Scientist: The target is a BrnT family toxin from Rhodobacterales, and the sequence may be only one domain of it. BrnT proteins are the toxin halves of bacterial toxin-antitoxin pairs. The binder is a nanobody. Both chains are numbered sequentially from their first residue, so these are not standard antibody numbers.

Target sequence: MRFSWDEAKREAVLAKHGIDFVDILPMFAGRLLVIPSHRDEPRWLAIGMVDGLEYAVVFTRRGDELRLISARRAKRNERRHYHAHEP

Starting nanobody: QVQLVESGGGLVQAGDSLRLACAASGITFSRAIMGWFRQAPGKEREYIARISKGGDNTYYADSVKGRYTISRDNAKNTAYLQMNSLKPEDTANYYCAAADISKRGGTTVLTFYWGQGTQVTVSS

Predicted structure:
Amino acid sequence: MRFSWDEAKREAVLAKHGIDFVDILPMFAGRLLVIPSHRDEPRWLAIGMVDGLEYAVVFTRRGDELRLISARRAKRNERRHYHAHEP
Amino acid sequence: QVQLVESGGGLVQAGDSLRLACAASGITFSRAIMGWFRQAPGKEREYIARISKGGDNTYYADSVKGRYTISRDNAKNTAYLQMNSLKPEDTANYYCAAADISKRGGTTVLTFYWGQGTQVTVSS
Repeated sequence: MRFSWDEAKREAVLAKHGIDFVDILPMFAGRLLVIPSHRDEPRWLAIGMVDGLEYAVVFTRRGDELRLISARRAKRNERRHYHAHEP
Repeated sequence: QVQLVESGGGLVQAGDSLRLACAASGITFSRAIMGWFRQAPGKEREYIARISKGGDNTYYADSVKGRYTISRDNAKNTAYLQMNSLKPEDTANYYCAAADISKRGGTTVLTFYWGQGTQVTVSS
């Protein structure tokens, strides 16, 4: 599975949210809750877990590559929805 | 061709130890982030351990913290998972994973690879 991002955006997200894209990518190997994120572009929001914490990641698909746009901690309602589908 | 080959799995009793190995080829191992996942029958895949390319930063899932130790030997292109105090709930197929990172101008590309897995069965 292949991911990409703008390095300047990675730095900006790290400075703003304290989240490095590199460190949260393992969430994509686990269970995800995926919902549409934006009307004007084919953007998706993935909710998943890394290190016992829930994250929300905005991405777009480019062929077999997931382009990461932004990342933050999941909001309370997003965490609730994510865990409501737990096996 | 990238290959990750796990070994060291088997049948053990509760309280025993095992050491898994993951031999890597076809990547620049010293620059890869190495990790382990496991999947028990009927359950989702669980991300359990990660080690940085230099070996100085590690992560462990709460379910294994204090019992499992990830390590790497960059001279042998091999990552290890030492599993102590095994419990029946640790029964799973264990997968090695590698994250290969490259940069092209302002874009960073990360590729995950994973192996075929090695079975660990812990009897009570």

What does the site look like?

Colleague: Its core is the target's first strand, Met1 to Asp6, running into Glu7. Beside it lie greasy helix residues, Val22, Leu25, Pro26 and Ala29, with Arg31, Val50, Asp51 and Arg67 around them. In the starting model, the binder's CDR3 runs along that strand: Gly106, Thr108, Leu110 and Phe112 make backbone hydrogen bonds with the target's Glu7, Trp5, Phe3 and Met1. The binder's framework adds Phe37 against Ala29, Tyr47 against Pro26 and Val50, and Glu44 in a salt bridge with Arg31. In CDR2, Tyr59 meets Asp51.

Scientist: How are swaps judged?

Colleague: By computation alone: the structures are modelled, and so is every verdict that binding rises, falls or holds steady. Nothing is measured.

Scientist: The first step is Thr111Asp, in CDR3. What happens?

Colleague: Predicted binding is stronger, so Asp111 joins the parent sequence. Thr111 only grazes the target's Met1 and Arg2, whereas Asp111 forms a salt bridge with Arg2. Opposite charges probably explain the gain, as this swap is made alone.

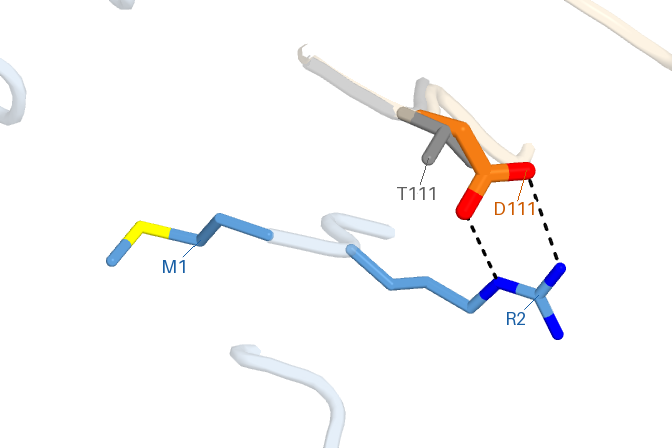
Close-up of Thr111Asp, with the old side chain in gray, the new one in orange and the target's Met1 and Arg2 in blue. Only one of the repeated predictions is pictured each time, with dashes for its possible hydrogen bonds; the text goes by what most predictions agree on, which may be fewer bonds.

Scientist: Next, two CDR3 swaps together: Thr107Trp and Val109Phe.

Colleague: Weaker predicted binding, so neither is kept. Trp107 gains contact with the target's Trp5, Asp6 and Arg67, and Phe109 reaches Ser4 and Glu65 as well as Arg2. More contact doesn't help here, perhaps because large aromatic rings are a poor match for such polar, charged neighbors.

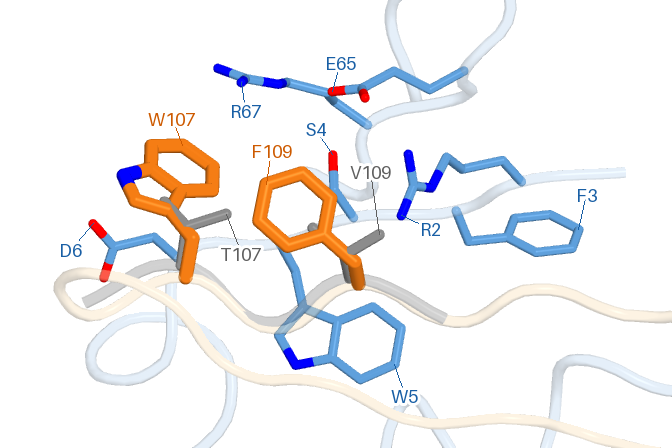
Close-up of Thr107Trp and Val109Phe, with the target's Arg2, Phe3, Ser4, Trp5, Asp6, Glu65 and Arg67.

Scientist: And Tyr59Thr in CDR2 with Asp111Ser in CDR3?

Colleague: A large predicted loss; the parent sequence stays. Before the step, Tyr59 lies against the target's Asp51 and hydrogen-bonds to it, while Asp111 holds Arg2. Afterward the model no longer places either new side chain reliably, so there are no contacts to interpret. Serine has no charge to offer Arg2, which may be part of it, but the two swaps can't be separated.

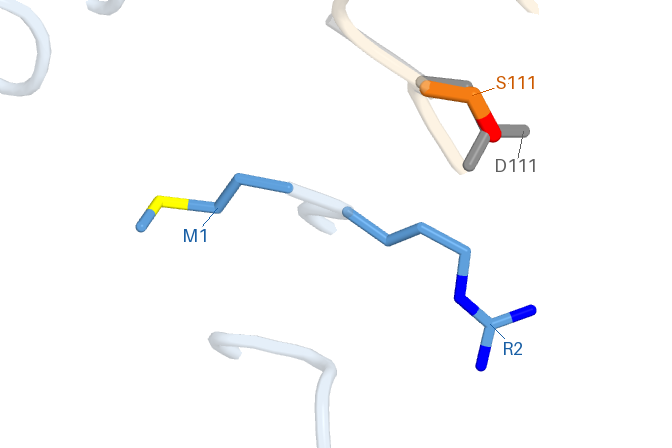
Close-up of Asp111Ser, with the target's Met1 and Arg2.

Scientist: Now Val109Thr and Leu110Val, neighbors in CDR3.

Colleague: Predicted binding is stronger, and both swaps enter the parent sequence. Thr109 still rests on the target's Arg2. Val110 keeps its backbone bond with Phe3 and its contact with Trp5 and Leu25, but gives up side-chain contact with Phe3. One possible reason is that threonine's polar group suits the surroundings of Arg2 better than valine does. The pair shares the credit.

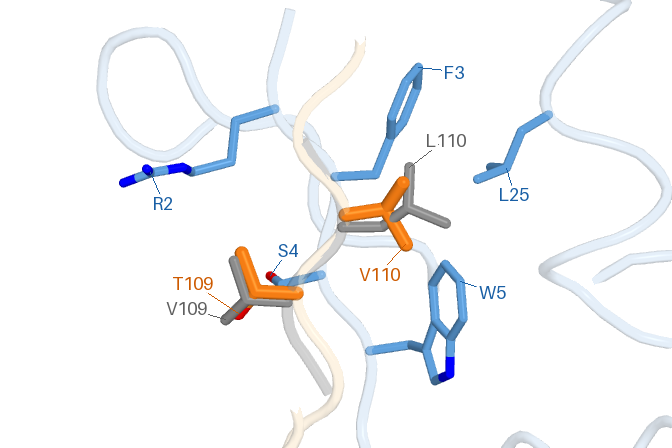
Close-up of Val109Thr and Leu110Val, with the target's Arg2, Phe3, Ser4, Trp5 and Leu25.

Scientist: What if Val110Leu restores the leucine, alongside Asp111Thr?

Colleague: That gives a predicted loss, and neither is carried forward. Leu110 regains the target's Phe3 and keeps Trp5 and Leu25. Thr111 touches Arg2 but can't form the salt bridge, and that missing charge is the likelier culprit, though the step doesn't isolate it.

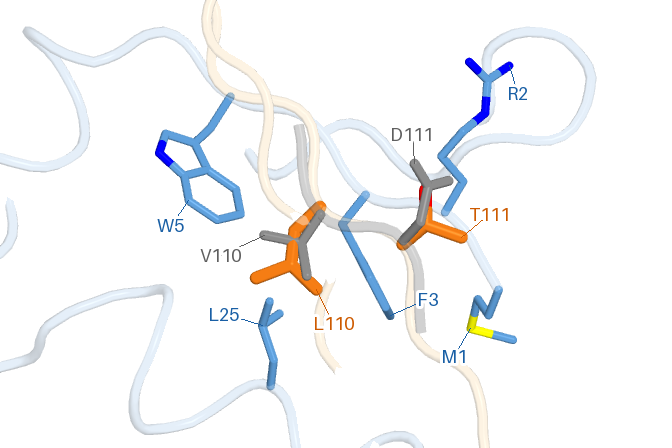
Close-up of Val110Leu and Asp111Thr, with the target's Met1, Arg2, Phe3, Trp5 and Leu25.

Scientist: Then Asp100Glu and Phe112Ile, both in CDR3.

Colleague: Another predicted gain, and both join the parent sequence. Residue 100 has no steady target contact before or after. Ile112 keeps the backbone bond with the target's Met1 and the contact with Phe3, but loses Leu25. Elsewhere, the binder's Tyr47 settles against Val50. The smaller side chain at 112 may allow a better fit, but the contacts don't settle which swap matters.

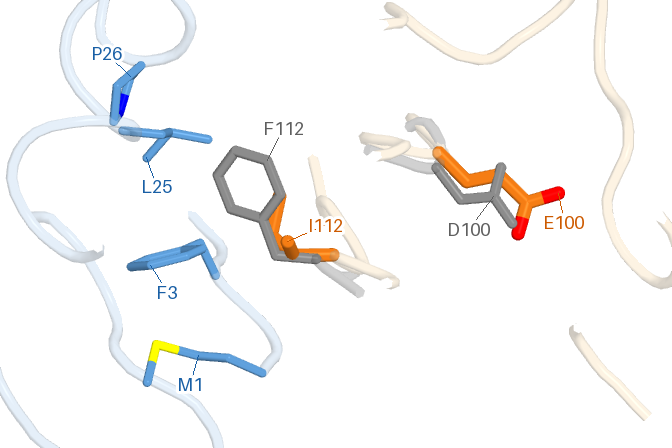
Close-up of Asp100Glu and Phe112Ile, with the target's Met1, Phe3, Leu25 and Pro26.

Scientist: Ala99Leu with Ser102Arg, again in CDR3?

Colleague: Predicted binding is weaker, so the parent sequence is unchanged. Neither original residue has a steady contact. Leu99 just reaches the target's Leu25, while Arg102 sits near Arg2, and two positive charges repel. The binder's Phe37 and Tyr47 also lose their contacts with Ala29 and Val50.

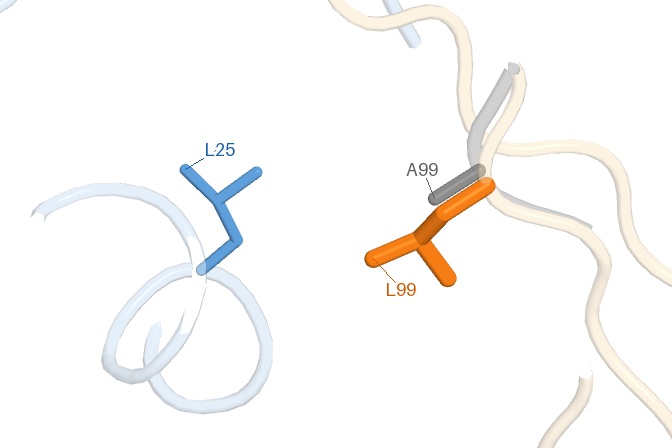
Close-up of Ala99Leu, with the target's Leu25.

Scientist: Ala99Leu again, this time with Asn57Ser in CDR2?

Colleague: Weaker once more by prediction, and both are dropped. Residue 57 touches nothing steadily in either form. Leu99 makes only a marginal contact with the target's Leu25. Perhaps the larger side chain is awkward at 99, but the contacts show no clear cause.

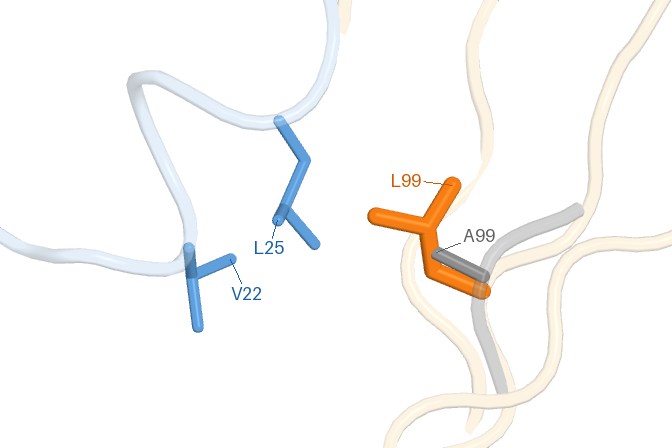
Close-up of Ala99Leu, with the target's Val22 and Leu25.

Scientist: And Ala99Leu with Arg104Ser, both in CDR3?

Colleague: Also a predicted loss, so the parent sequence holds. Leu99 brushes the target's Val22 and Leu25, and the binder's Ile112 now reaches Leu25 too. Residue 104 has no steady contact either way. The added greasy contact doesn't pay off, and the contacts don't say why.

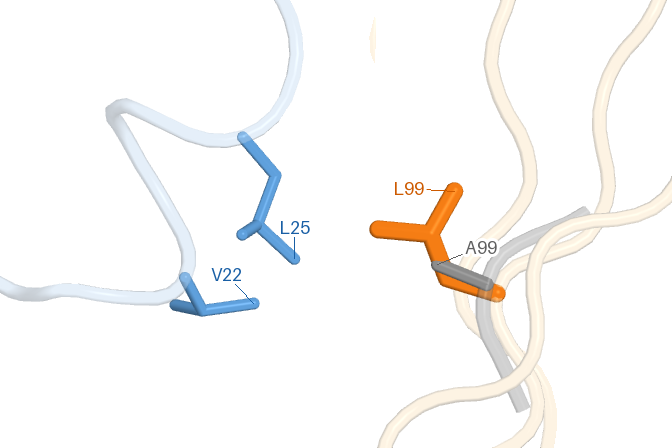
Close-up of Ala99Leu, with the target's Val22 and Leu25 drawn.

Scientist: Lys53Gln in CDR2 and Ile101Val in CDR3?

Colleague: Predicted binding is about the same, and the parent sequence is retained. Residue 53 meets nothing steadily before or after. Ile101 only skims the target's Val22, and the smaller Val101 loses even that. So slight a contact probably contributes little.

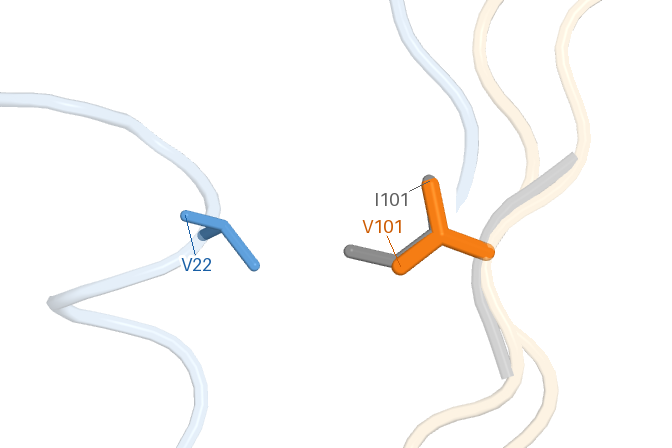
Close-up of Ile101Val, with the target's Val22.

Scientist: Gly54Ser in CDR2, with Ala99Leu?

Colleague: Predicted binding weakens, and neither swap is kept. Residue 54 has no steady target contact in either form, and Leu99 again makes only glancing contact with Leu25. Ala99Leu has now come with four different partners and a predicted loss each time. That makes it suspect, though it is never tested alone.

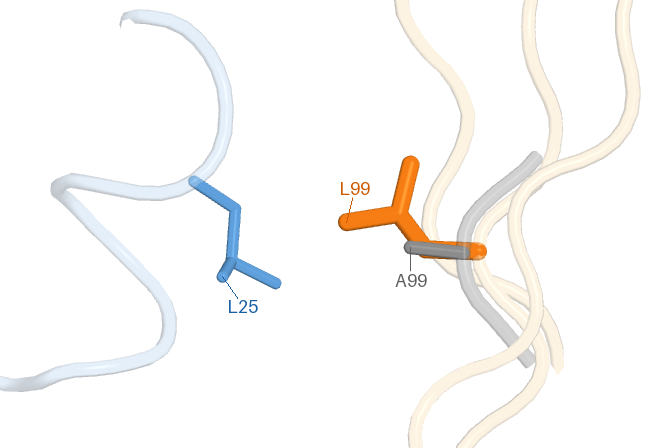
Close-up of Ala99Leu, with the target's Leu25 drawn.

Scientist: Gly106His and Val110Glu, both at positions that pair with the target's strand?

Colleague: A large predicted loss, so both are discarded. Oddly, the backbone bonds with the target's Glu7 and Phe3 survive, and Glu110 still lies against Trp5 and Leu25. A charged side chain suits those greasy neighbors poorly, which may account for some of the loss. How much His106 adds is unknown.

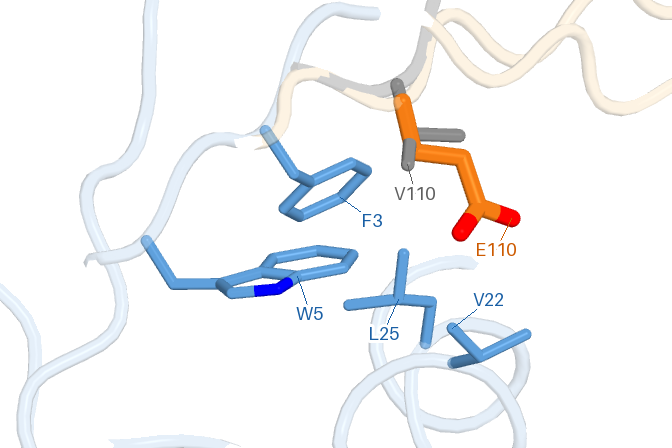
Close-up of Val110Glu, with the target's Phe3, Trp5, Val22 and Leu25.

Scientist: A single swap in CDR1: Arg31Asn. That's the binder's Arg31, not the target's.

Colleague: No real change in predicted binding, and the parent sequence keeps its arginine. Neither side chain has a steady target contact, which fits the flat result.

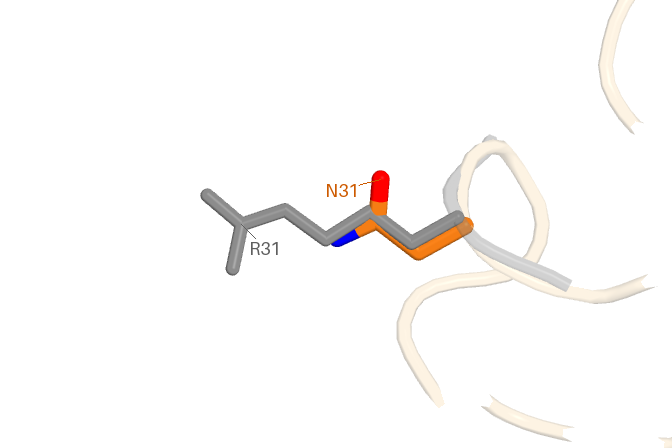
Close-up of Arg31Asn, where no target residue is close enough to be drawn.

Scientist: Ile33Leu in CDR1 with Tyr59Asp in CDR2?

Colleague: Predicted binding is weaker, and neither goes forward. Tyr59 loses both its hydrogen bond and its contact with the target's Asp51. An aspartate there would face another negative charge, a likely part of the problem. Ile33's faint touch on Val22 also disappears.

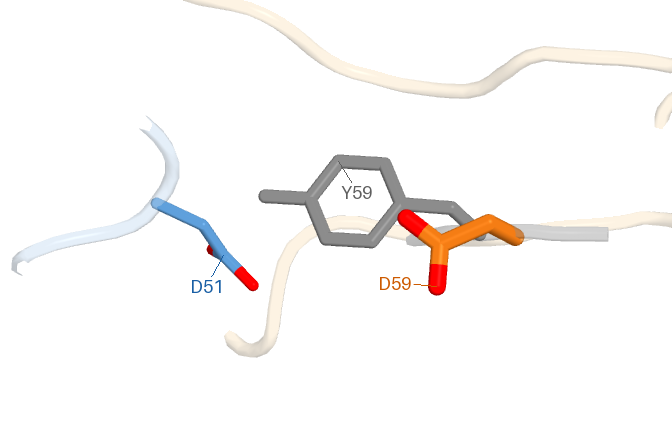
Close-up of Tyr59Asp, with the target's Asp51.

Scientist: Tyr59Leu, then, with Thr107Asn in CDR3?

Colleague: Predicted binding holds level, so the parent sequence stands. Leu59 only grazes the target's Asp51 and can't hydrogen-bond through its side chain. Asn107, however, gains a hydrogen bond to Arg67, where Thr107 made only light contact. A loss and a gain may be canceling out.

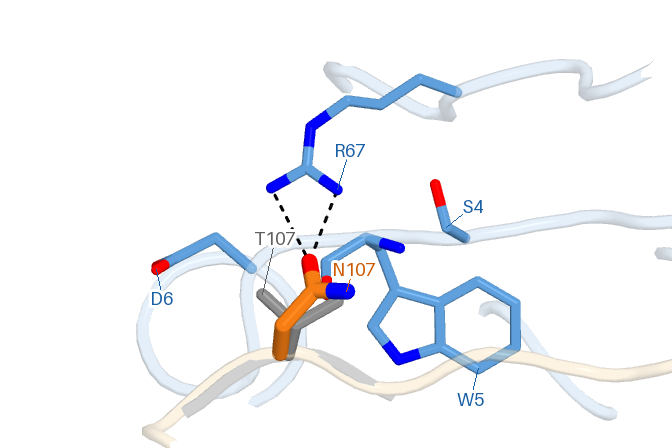
Close-up of Thr107Asn, with the target's Ser4, Trp5, Asp6 and Arg67.

Scientist: Ile101Phe and Ile112Val in CDR3?

Colleague: Little difference is predicted, and neither is adopted. Phe101 now lies against the target's Trp5 and Val22, while Val112 keeps both the backbone bond with Met1 and the contact with Phe3. Valine is greasy like isoleucine, which may be why it's tolerated. The extra aromatic contact brings no visible benefit.

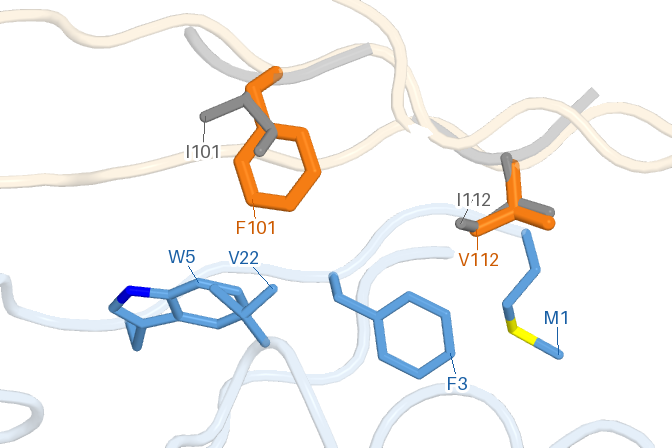
Close-up of Ile101Phe and Ile112Val, with the target's Met1, Phe3, Trp5 and Val22.

Scientist: Thr108Arg and Asp111Glu, also in CDR3?

Colleague: Predicted binding drops sharply, and the parent sequence is kept. On paper the contacts look good: Arg108 keeps Trp5 and gains a salt bridge with the target's Glu7, and Glu111 keeps the one with Arg2. But Arg108 also sits near the target's Arg10, a like charge that may hurt. That hardly explains so large a loss.

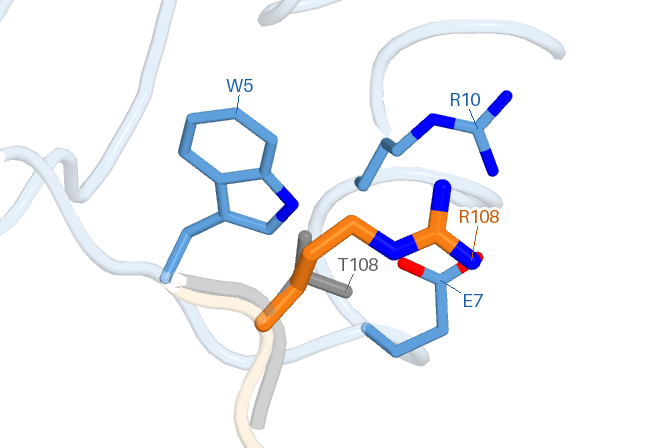
Close-up of Thr108Arg, with the target's Trp5, Glu7 and Arg10.

Scientist: Ile112Leu by itself?

Colleague: Weaker by prediction, so isoleucine stays. Leu112 has the same listed contacts, the backbone bond with the target's Met1 and the touch on Phe3, so they don't explain the result. The two side chains match in size and greasiness, which leaves shape as a possible reason.

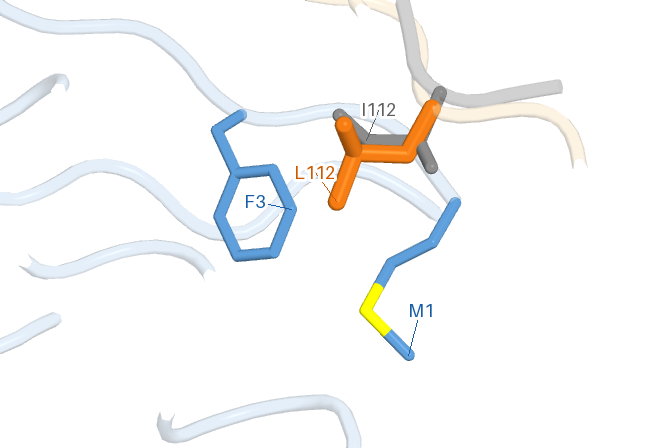
Close-up of Ile112Leu, with the target's Met1 and Phe3.

Scientist: And Asp111Gln with Ile112Phe?

Colleague: A predicted loss, and neither is taken up. Gln111 hydrogen-bonds to the backbone of the target's Met1 but gives up the salt bridge with Arg2, since it carries no charge. Phe112 keeps its backbone bond with Met1 yet loses Phe3. Either change could contribute.

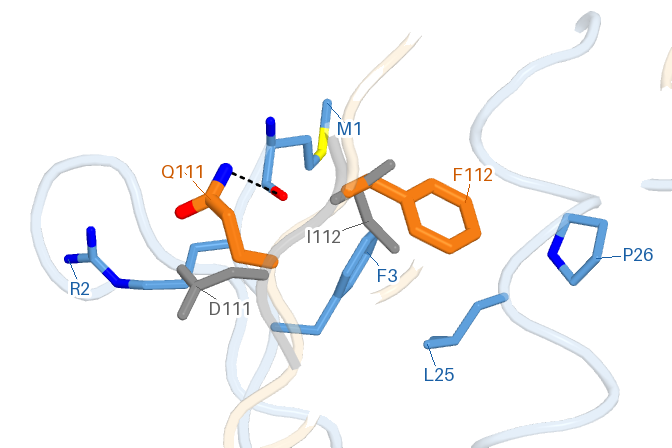
Close-up of Asp111Gln and Ile112Phe, with the target's Met1, Arg2, Phe3, Leu25 and Pro26.

Scientist: So which design ends up best?

Colleague: The parent sequence carrying Asp100Glu, Val109Thr, Leu110Val, Thr111Asp and Phe112Ile. Its predicted binding is far stronger than the starting design's, and its modelled interface is confident, though whether it really binds is unknown.

Final design: QVQLVESGGGLVQAGDSLRLACAASGITFSRAIMGWFRQAPGKEREYIARISKGGDNTYYADSVKGRYTISRDNAKNTAYLQMNSLKPEDTANYYCAAAEISKRGGTTTVDIYWGQGTQVTVSS

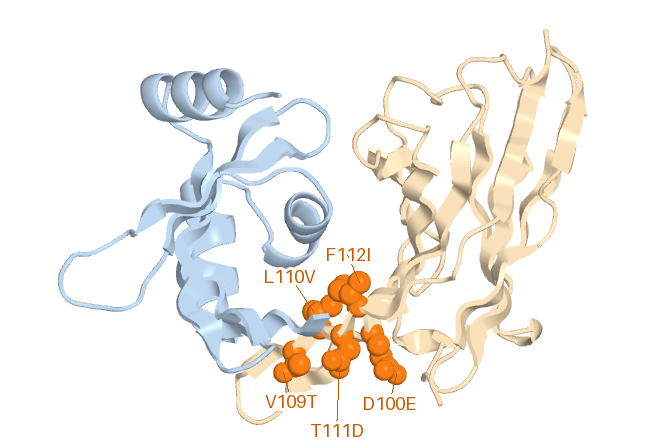
The whole final complex, with the target in pale blue, the binder in pale orange and the side chains that differ from the start as orange spheres.

Scientist: What does this target want from a binder?

Colleague: The predictions favor a CDR3 that runs along the first strand, with 106, 108, 110 and 112 making backbone bonds to Glu7, Trp5, Phe3 and Met1. Those bonds aren't enough alone, since several weaker designs keep them.

Position 111 has the clearest lesson: an aspartate to pair with the target's Arg2. Serine, threonine and glutamine all come with losses there, as does glutamate, though always beside another swap. At 112, isoleucine is favored over leucine, valine seems tolerated, and phenylalanine looks worse. At 110, a modest greasy side chain suits Trp5 and Leu25, while a charged one is best avoided. At 109, threonine appears in the best design and phenylalanine in a weaker one, both in paired steps. Thr108 is best left alone, as arginine there comes with a large loss.

Around the edge, Tyr59 is useful but perhaps replaceable: leucine holds level beside Thr107Asn, while aspartate, facing Asp51, comes with a loss. Leucine at 99 and an added positive charge near Arg2 are both worth avoiding. Finally, the modelled framework and CDR2 contacts look worth preserving, though none of these residues is tested: Phe37 and Tyr47 on the greasy helix residues, Glu44 with Arg31, and Arg50 with Asp23.